User: The target is a bacterial response regulator receiver protein.

Target sequence: MHPGHVLVVDDDETIREVAQMALQLVGGWRVTTAPSGAEALRLAHMDPPDVILLDVMMPVVDGPSTLVRLRADPVTREVPVVFLTAKFTPGQAHEWSGSGLAGVIAKPFDPMTLADQVARLLERPA

Starting minibinder sequence: SNGENAPEMRKVRKKAKAVSKKITFNMGIHEEDDSSKARKAAKKEIRKLVKELSRLLLRYAALA

The predicted pose of the binder on its target:
């Protein structure tokens, strides 16, 4: 089903720019971006997306902490979350499964395949 | 999609895939390399390649 709404959360402006372009132009998604966990929480509450791509390593409020807060808010509790991570430790996706995580995507990602990766993870509920 | 444009659409998509791989490569440099000169060069290259890929994807959509 297209188009949907994706919120991309990453403190790196370059990564946000690439992800936004890829999801909009390859995937046909409406994309909003946030540079931090705090902004992600505010944006997701005001305009709940269909999926959140969430960077794991962010200053102040990291990805896992942001996810906990998303699950505590009834407005965003059920929104699927996909982690974006430069470091992928075996078993981490399994470890986070109880948190309602839809999946994990490694950085760097390929702009031409990112939208398909997201779509496939949404077809496999946690 | 229009079957009359299929050969051109294939050529545009092939070029888009090549540009996309260059973006992925430069993202690796941007994120990994400790050299500030190398990271700044990779950032500039990514922005250039994003503009090029955007043009290719818009052309692909127009042909479809």
């Amino acid at each position: 089903m297209h188009p949907g709404h994706v919120l991309v959360v990453d403190d790196d402006e370059t990564i946000r720019e690439v992800a936004q372009m890829a999801l909009q132009l390859v995937g046909g998604w409406r994309v909003t971006t946030a540079p931090s966990g705090a902004e992600a929480l505010r944006l997701a509450h005001m305009d709940p997306p269909d999926v959140i791509l969430l960077d794991v390593m962010m200053p102040v409020v990291d990805g896992p902490s942001t996810l906990v807060r998303l699950r505590a808010d009834p407005v965003t509790r059920e929104v699927p979350v996909v982690f974006l991570t430069a470091k992928f430790t075996p078993g981490q996706a399994h470890e986070w499964s109880g948190s309602g995580l839809a999946g994990v995507i490694a950085k760097p990602f390929d702009p031409m395949t990112l939208a398909d990766q997201v779509a496939r993870l949404l077809e496999r509920p946690a | 999609s229009n079957g009359e444009n299929a050969p051109e659409m294939r050529k545009v998509r092939k070029k888009a895939k090549a540009v996309s791989k260059k973006i992925t490569f430069n993202m690796g440099i941007h994120e990994e390399d400790d050299s500030s000169k190398a990271r700044k060069a990779a950032k500039k290259e990514i922005r250039k390649l994003v503009k090029e890929l955007s043009r290719l994807l818009l052309r692909y959509a127009a042909l479809a």

All structures and binding effects here are computed predictions, not measurements.

In the computational model, does the binder substitution p.Ser20Met tighten or loosen the complex?

Advisor: It loosens the modelled complex greatly. Ser20, in the binder's first helix, hydrogen-bonds to target Asp110 and the backbone of target Met112. With methionine, the binder cannot be placed reliably, suggesting too little room for a long side chain. The starting design remains the parent.

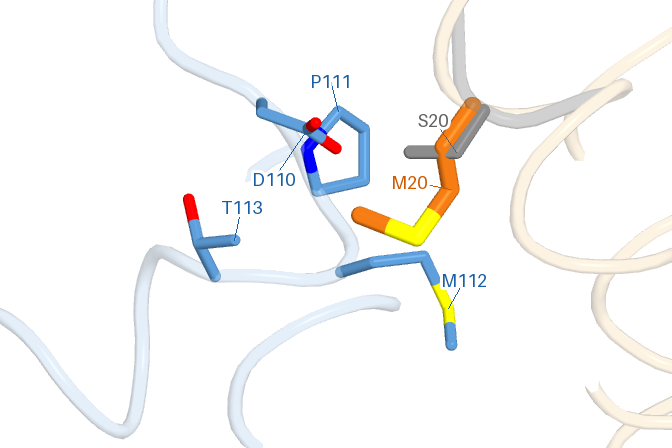
Binder p.Ser20Met is overlaid on the parent's pose near target Asp110, Pro111 and Met112, with the old side chain gray, the new one orange and target residues blue. Here and below, any dashes link polar atoms that lie close in one sampled model; the discussion ignores those that don't recur across predictions.

User: Predict the outcome of p.Ser20Gly + p.Val50Glu on complex formation.

Advisor: Complex formation is predicted to be favoured, and this mutant becomes the parent. Gly20 gives up serine's hydrogen bonds and only grazes the target. In the second helix, Glu50 keeps valine's contact with target Met21 and adds target Glu17, despite their like charges. Binder Thr24 gains side-chain contact with target Phe109, and binder Leu53 reaches target Pro111 and Met112. Glycine may allow a closer approach, but neither substitution can be credited alone.

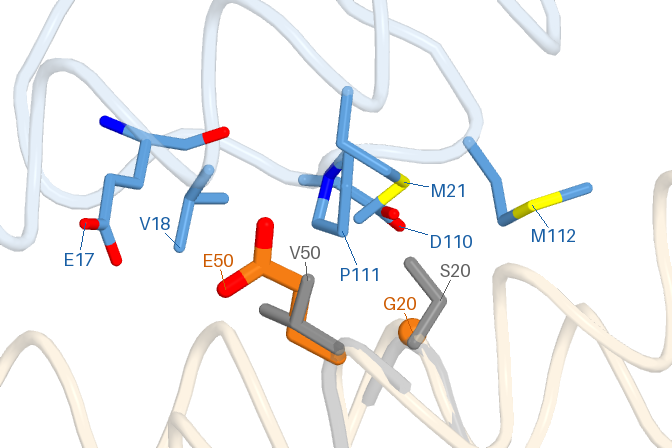
Binder p.Ser20Gly + p.Val50Glu is shown with target Glu17, Met21, Asp110 and Met112.

User: Is the p.Glu50Lys + p.Leu53Phe mutant a stronger or weaker binder than the parent?

Advisor: Much weaker, by prediction. The parent's Glu50 lies beside target Glu17, and its Leu53 nestles among target Met21, Pro111 and Met112. The mutant has no dependable placement. Lysine ought to complement the nearby acid, so crowding by phenylalanine is plausible, though unproven.

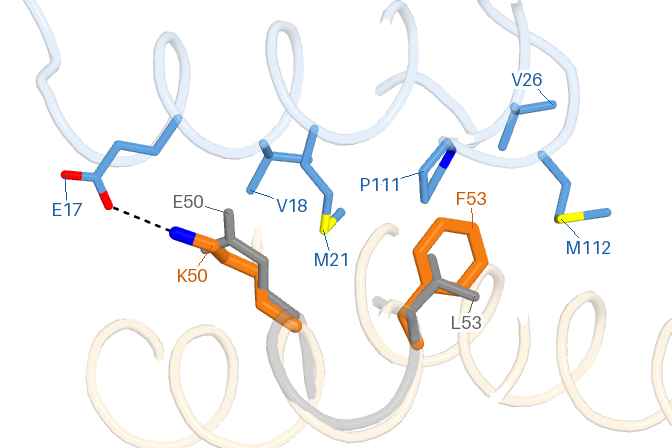
Binder p.Glu50Lys + p.Leu53Phe is shown with target Glu17, Met21, Pro111 and Met112.

User: Which direction does binding move with p.Glu31Met + p.Leu53Gln?

Advisor: Predicted binding moves sharply downward, and the docking becomes uncertain. Methionine cannot keep binder Glu31's salt bridge to target Lys107, while glutamine puts a polar amide into binder Leu53's nonpolar surroundings. This pair alone cannot show which matters.

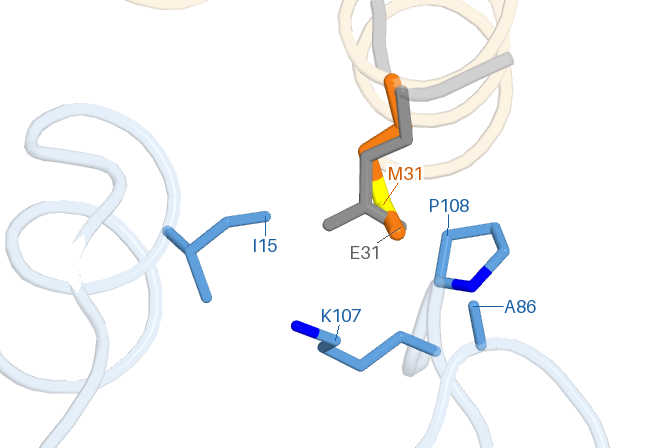
Binder p.Glu31Met is shown with target Ile15, Ala86, Lys107 and Pro108.

User: p.Lys21Asn: keep or toss, binding-wise?

Advisor: Toss; predicted binding worsens greatly. Both side chains merely brush target Asp110, although binder Thr24 stops resting against target Phe109. These contacts hardly explain so large a drop. Asparagine's poor helix propensity may unsettle the first helix.

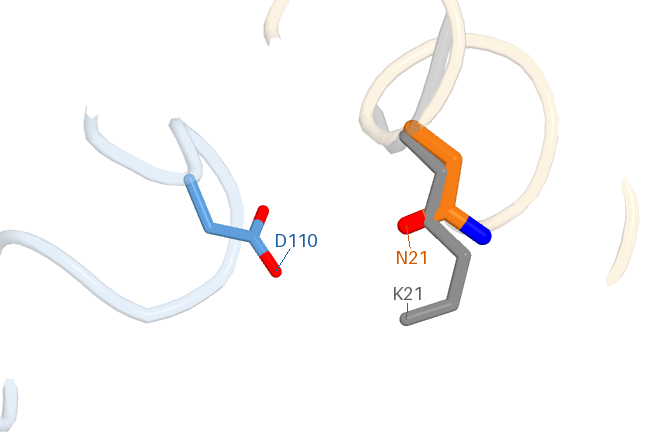
Binder p.Lys21Asn is shown with target Asp110.

User: Does p.Met27Trp tighten or loosen the modelled complex?

Advisor: It loosens it severely in the model. The binder's flexible Met27 fits against target Ile15, Pro108 and Phe109. With tryptophan, no trustworthy arrangement emerges, probably because the rigid ring is too large for that space.

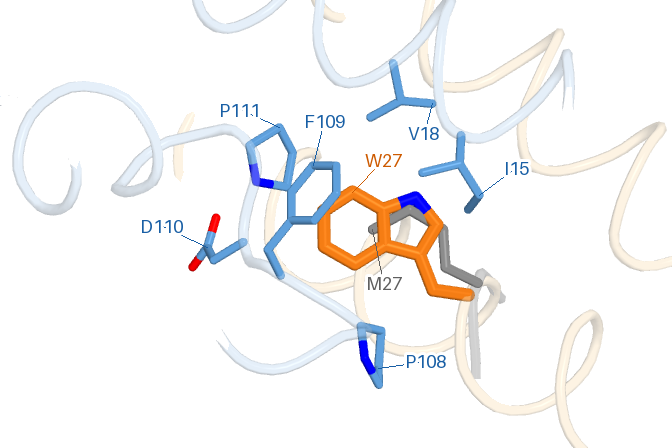
Binder p.Met27Trp is overlaid on the parent's pose near target Ile15, Val18, Pro108 and Phe109.

User: Predict the outcome of p.Glu31Met alone on complex formation.

Advisor: Complex formation is predicted to be strongly favoured, making this the new parent. Binder Met31 loses the salt bridge but still contacts target Ile15 and Lys107, and adds target Ala86 and Pro108. Broader nonpolar contact apparently outweighs the charge pair. This also points to p.Leu53Gln as the damaging partner in the earlier pair.

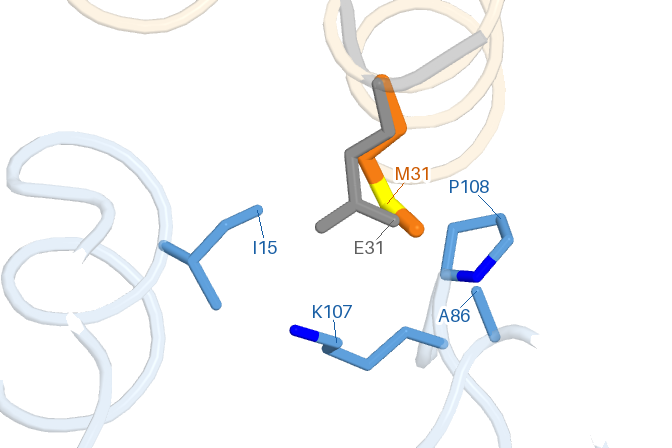
Binder p.Glu31Met is shown among target Ile15, Ala86, Lys107 and Pro108.

User: Is the p.Ile46Gln mutant a stronger or weaker binder than the parent?

Advisor: It is predicted to be far weaker. Ile46, in the binder's second helix, leans on target Thr14. Glutamine keeps that contact and reaches target Val18. Binder Lys43 also gains a salt bridge to target Glu13, while binder Glu50 loses contact with target Glu17. The contacts do not readily explain the drop, but partly burying a polar amide may be costly.

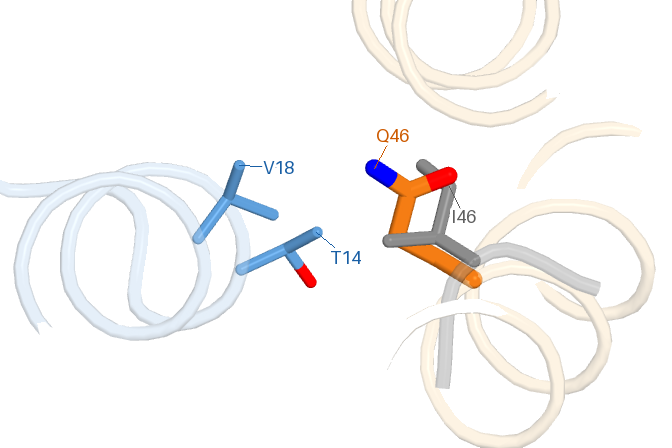
Binder p.Ile46Gln is shown with target Thr14 and Val18.

User: Which direction does binding move with p.His30Arg + p.Lys43His?

Advisor: Steeply downward in the prediction, with no reliable bound arrangement. The parent's His30 hydrogen-bonds to target Asp12 and sits against target Thr14, which its Lys43 only skims. Losing the histidine's fit seems the likelier cause, but the effects are not separated.

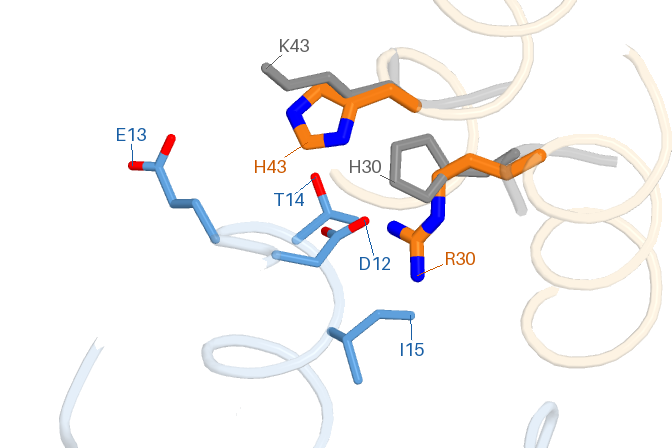
Binder p.His30Arg + p.Lys43His is overlaid on the parent's pose near target Asp12, Glu13 and Thr14.

User: p.Met31Gln + p.Glu50Leu: keep or toss?

Advisor: Toss; computed binding is far worse. Binder Gln31 retains target Ile15 but loses methionine's contacts with target Ala86, Lys107 and Pro108. Binder Leu50 keeps target Glu17 and Met21 and adds Val18. The losses suggest that position 31 prefers a nonpolar side chain, although Leu50 may contribute to the drop.

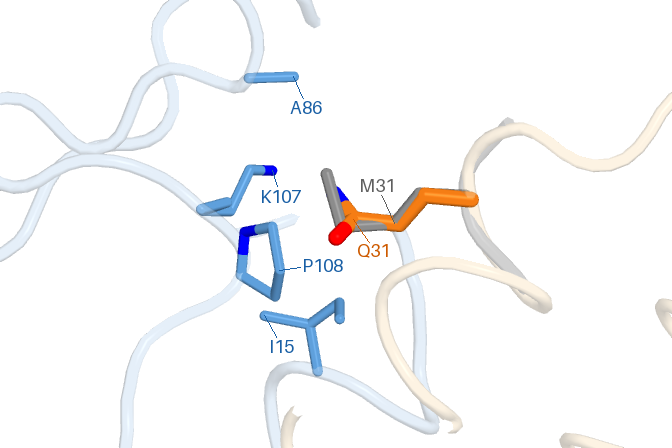
Binder p.Met31Gln is shown with target Ile15, Ala86, Lys107 and Pro108.

User: In the model, does p.His30Tyr + p.Ser54Thr tighten or loosen the complex?

Advisor: Neither; modelled binding is about unchanged, so the parent stays. Binder Tyr30 preserves the hydrogen bond to target Asp12 and contact with target Thr14, and adds target Ile15. Binder Thr54 settles against target Leu25, which serine only grazed. Binder Glu50 gains target Val18, but binder Arg47 loses its salt bridge to target Glu13. Tyrosine appears able to fill histidine's role as a hydrogen-bonding ring.

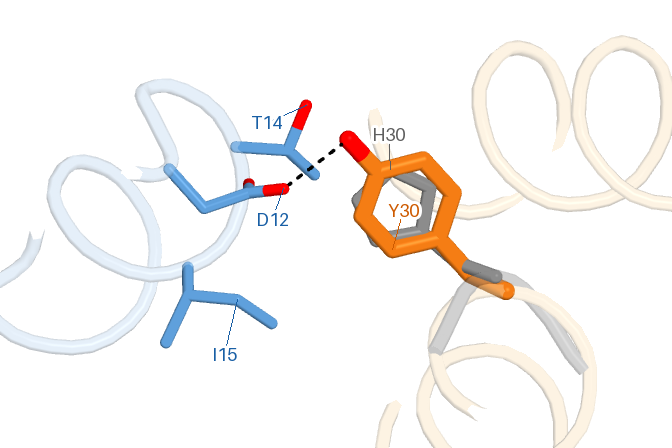
Binder p.His30Tyr is shown with target Asp12, Thr14 and Ile15.

User: Predict the outcome of p.Glu50Asn + p.Leu53Tyr on complex formation.

Advisor: Complex formation is predicted to be disfavoured. Binder Asn50 keeps target Met21 but leaves target Glu17. Binder Tyr53 retains leucine's contacts, adding target Val26 and a hydrogen bond to the target's Met112 backbone. However, binder Ala16 and Leu57 lose that methionine as binder Lys17 gains it. The larger ring may disturb its neighbours' fit, though asparagine could share the blame.

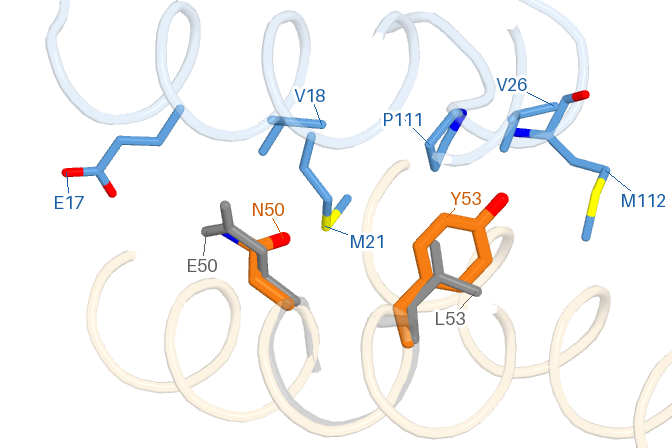
Binder p.Glu50Asn + p.Leu53Tyr is shown with target Glu17, Met21, Val26 and Met112.

User: Is p.Gly20Met + p.Glu50Leu stronger or weaker than the parent?

Advisor: Far weaker, according to the prediction. The parent's Gly20 skims target Asp110, Pro111 and Met112, and its Glu50 meets target Glu17 and Met21. The mutant cannot be docked with confidence. This echoes p.Ser20Met and again suggests crowding at position 20, although the effect of Leu50 is not isolated.

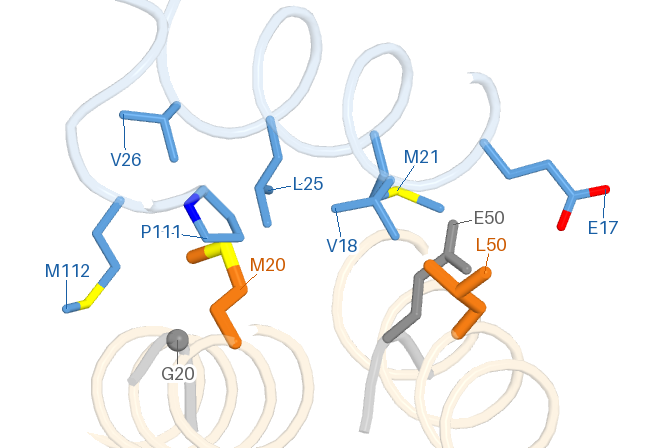
Binder p.Gly20Met + p.Glu50Leu is shown with target Glu17, Met21, Pro111 and Met112.

User: Which direction does binding move with p.Arg13Leu + p.Glu32Phe?

Advisor: Predicted binding moves upward, and this mutant becomes the parent. Neither original first-helix residue contacts the target consistently. Now Phe32 rests on target Ala86, and Leu13 lightly brushes target Met112. Binder Glu50 gains target Val18, while binder Arg47 loses its salt bridges to target Glu13 and Glu17. Extending the nonpolar face may explain the gain, but each substitution's share is unknown.

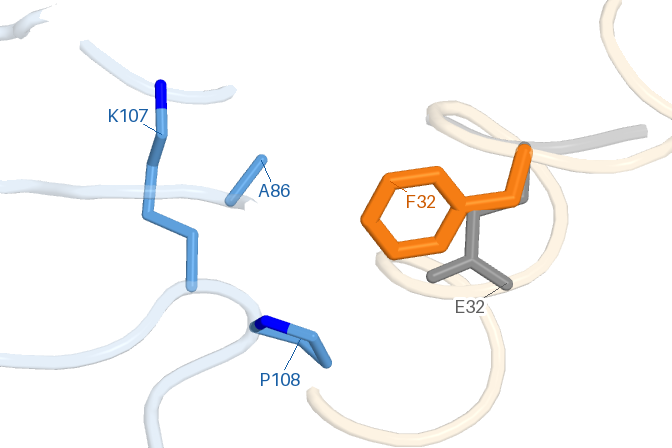
Binder p.Glu32Phe is shown with target Ala86, Lys107 and Pro108.

User: p.Thr24Met + p.His30Tyr: keep or toss?

Advisor: Either; predicted binding is about the same, and the parent is retained. Binder Met24 loses threonine's hydrogen bond to the target's Phe109 backbone, but stays against target Pro108 and Phe109 and adds Asp110. Binder Tyr30 preserves histidine's contacts, and binder Met27 gains target Val18. Added contact may offset the lost bond.

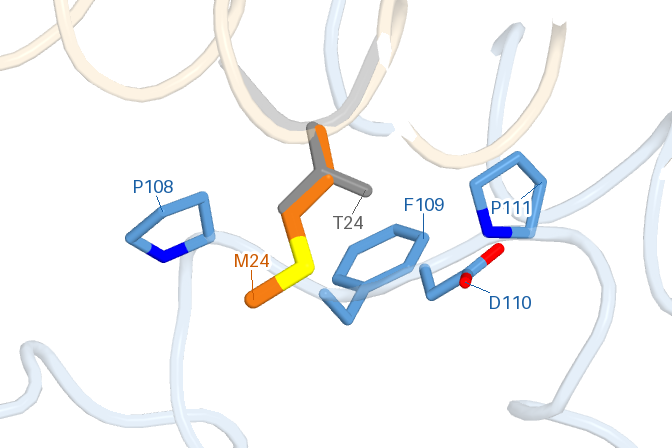
Binder p.Thr24Met is shown with target Pro108, Phe109 and Asp110.

User: Does p.Lys21Leu + p.Met27Leu tighten or loosen the modelled complex?

Advisor: Neither; the modelled complex is about as tight, and the parent stays. Binder Leu21, like lysine, grazes target Asp110 and suits a helix, consistent with the helix explanation for p.Lys21Asn. Binder Leu27 keeps target Pro108 and trades target Ile15 and Phe109 for Val18, suggesting that a medium-sized nonpolar residue suffices.

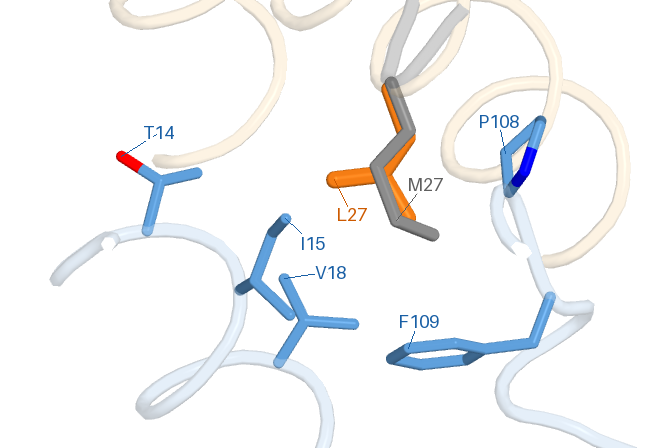
Binder p.Met27Leu is shown with target Ile15, Val18, Pro108 and Phe109.

User: Which design ranks best overall, and what does this target want from a binder?

Advisor: The best carries p.Arg13Leu + p.Ser20Gly + p.Glu31Met + p.Glu32Phe + p.Val50Glu. It is predicted to bind far better than the start, with a confidently modelled interface.

Final sequence: SNGENAPEMRKVLKKAKAVGKKITFNMGIHMFDDSSKARKAAKKEIRKLEKELSRLLLRYAALA

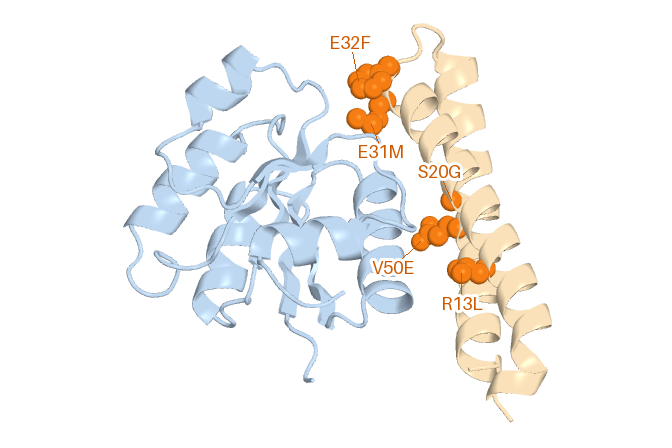
The whole final complex is shown with the target pale blue, the binder pale orange and side chains that differ from the start as orange spheres.

The predictions favour a largely nonpolar face spanning both binder helices. On the first, they favour tiny Gly20, Ile23 against target Val18 and Pro111, and methionine or leucine at 27 beside target Pro108. The clearest preference is Met31 against target Ile15, Lys107 and Pro108. Binder Leu13 and Phe32 help as a pair. Position 24 accommodates threonine or methionine, and position 30 suits histidine or tyrosine bonding to target Asp12.

On the second helix, the favoured design places Ile46 against target Thr14, Leu53 among target Met21, Pro111 and Met112, and Leu57 against target Leu25, Val26 and Met112. Binder Glu50 is accommodated despite target Glu17, though its own contribution is unresolved.

The predictions argue against bulk at binder position 20, tryptophan at 27, asparagine at 21 and glutamine at 46 or 53. Paired substitutions also cast doubt on arginine at 30, glutamine at 31 and aromatic rings at 53. Overall, they favour well-fitted nonpolar contact over preserving every salt bridge.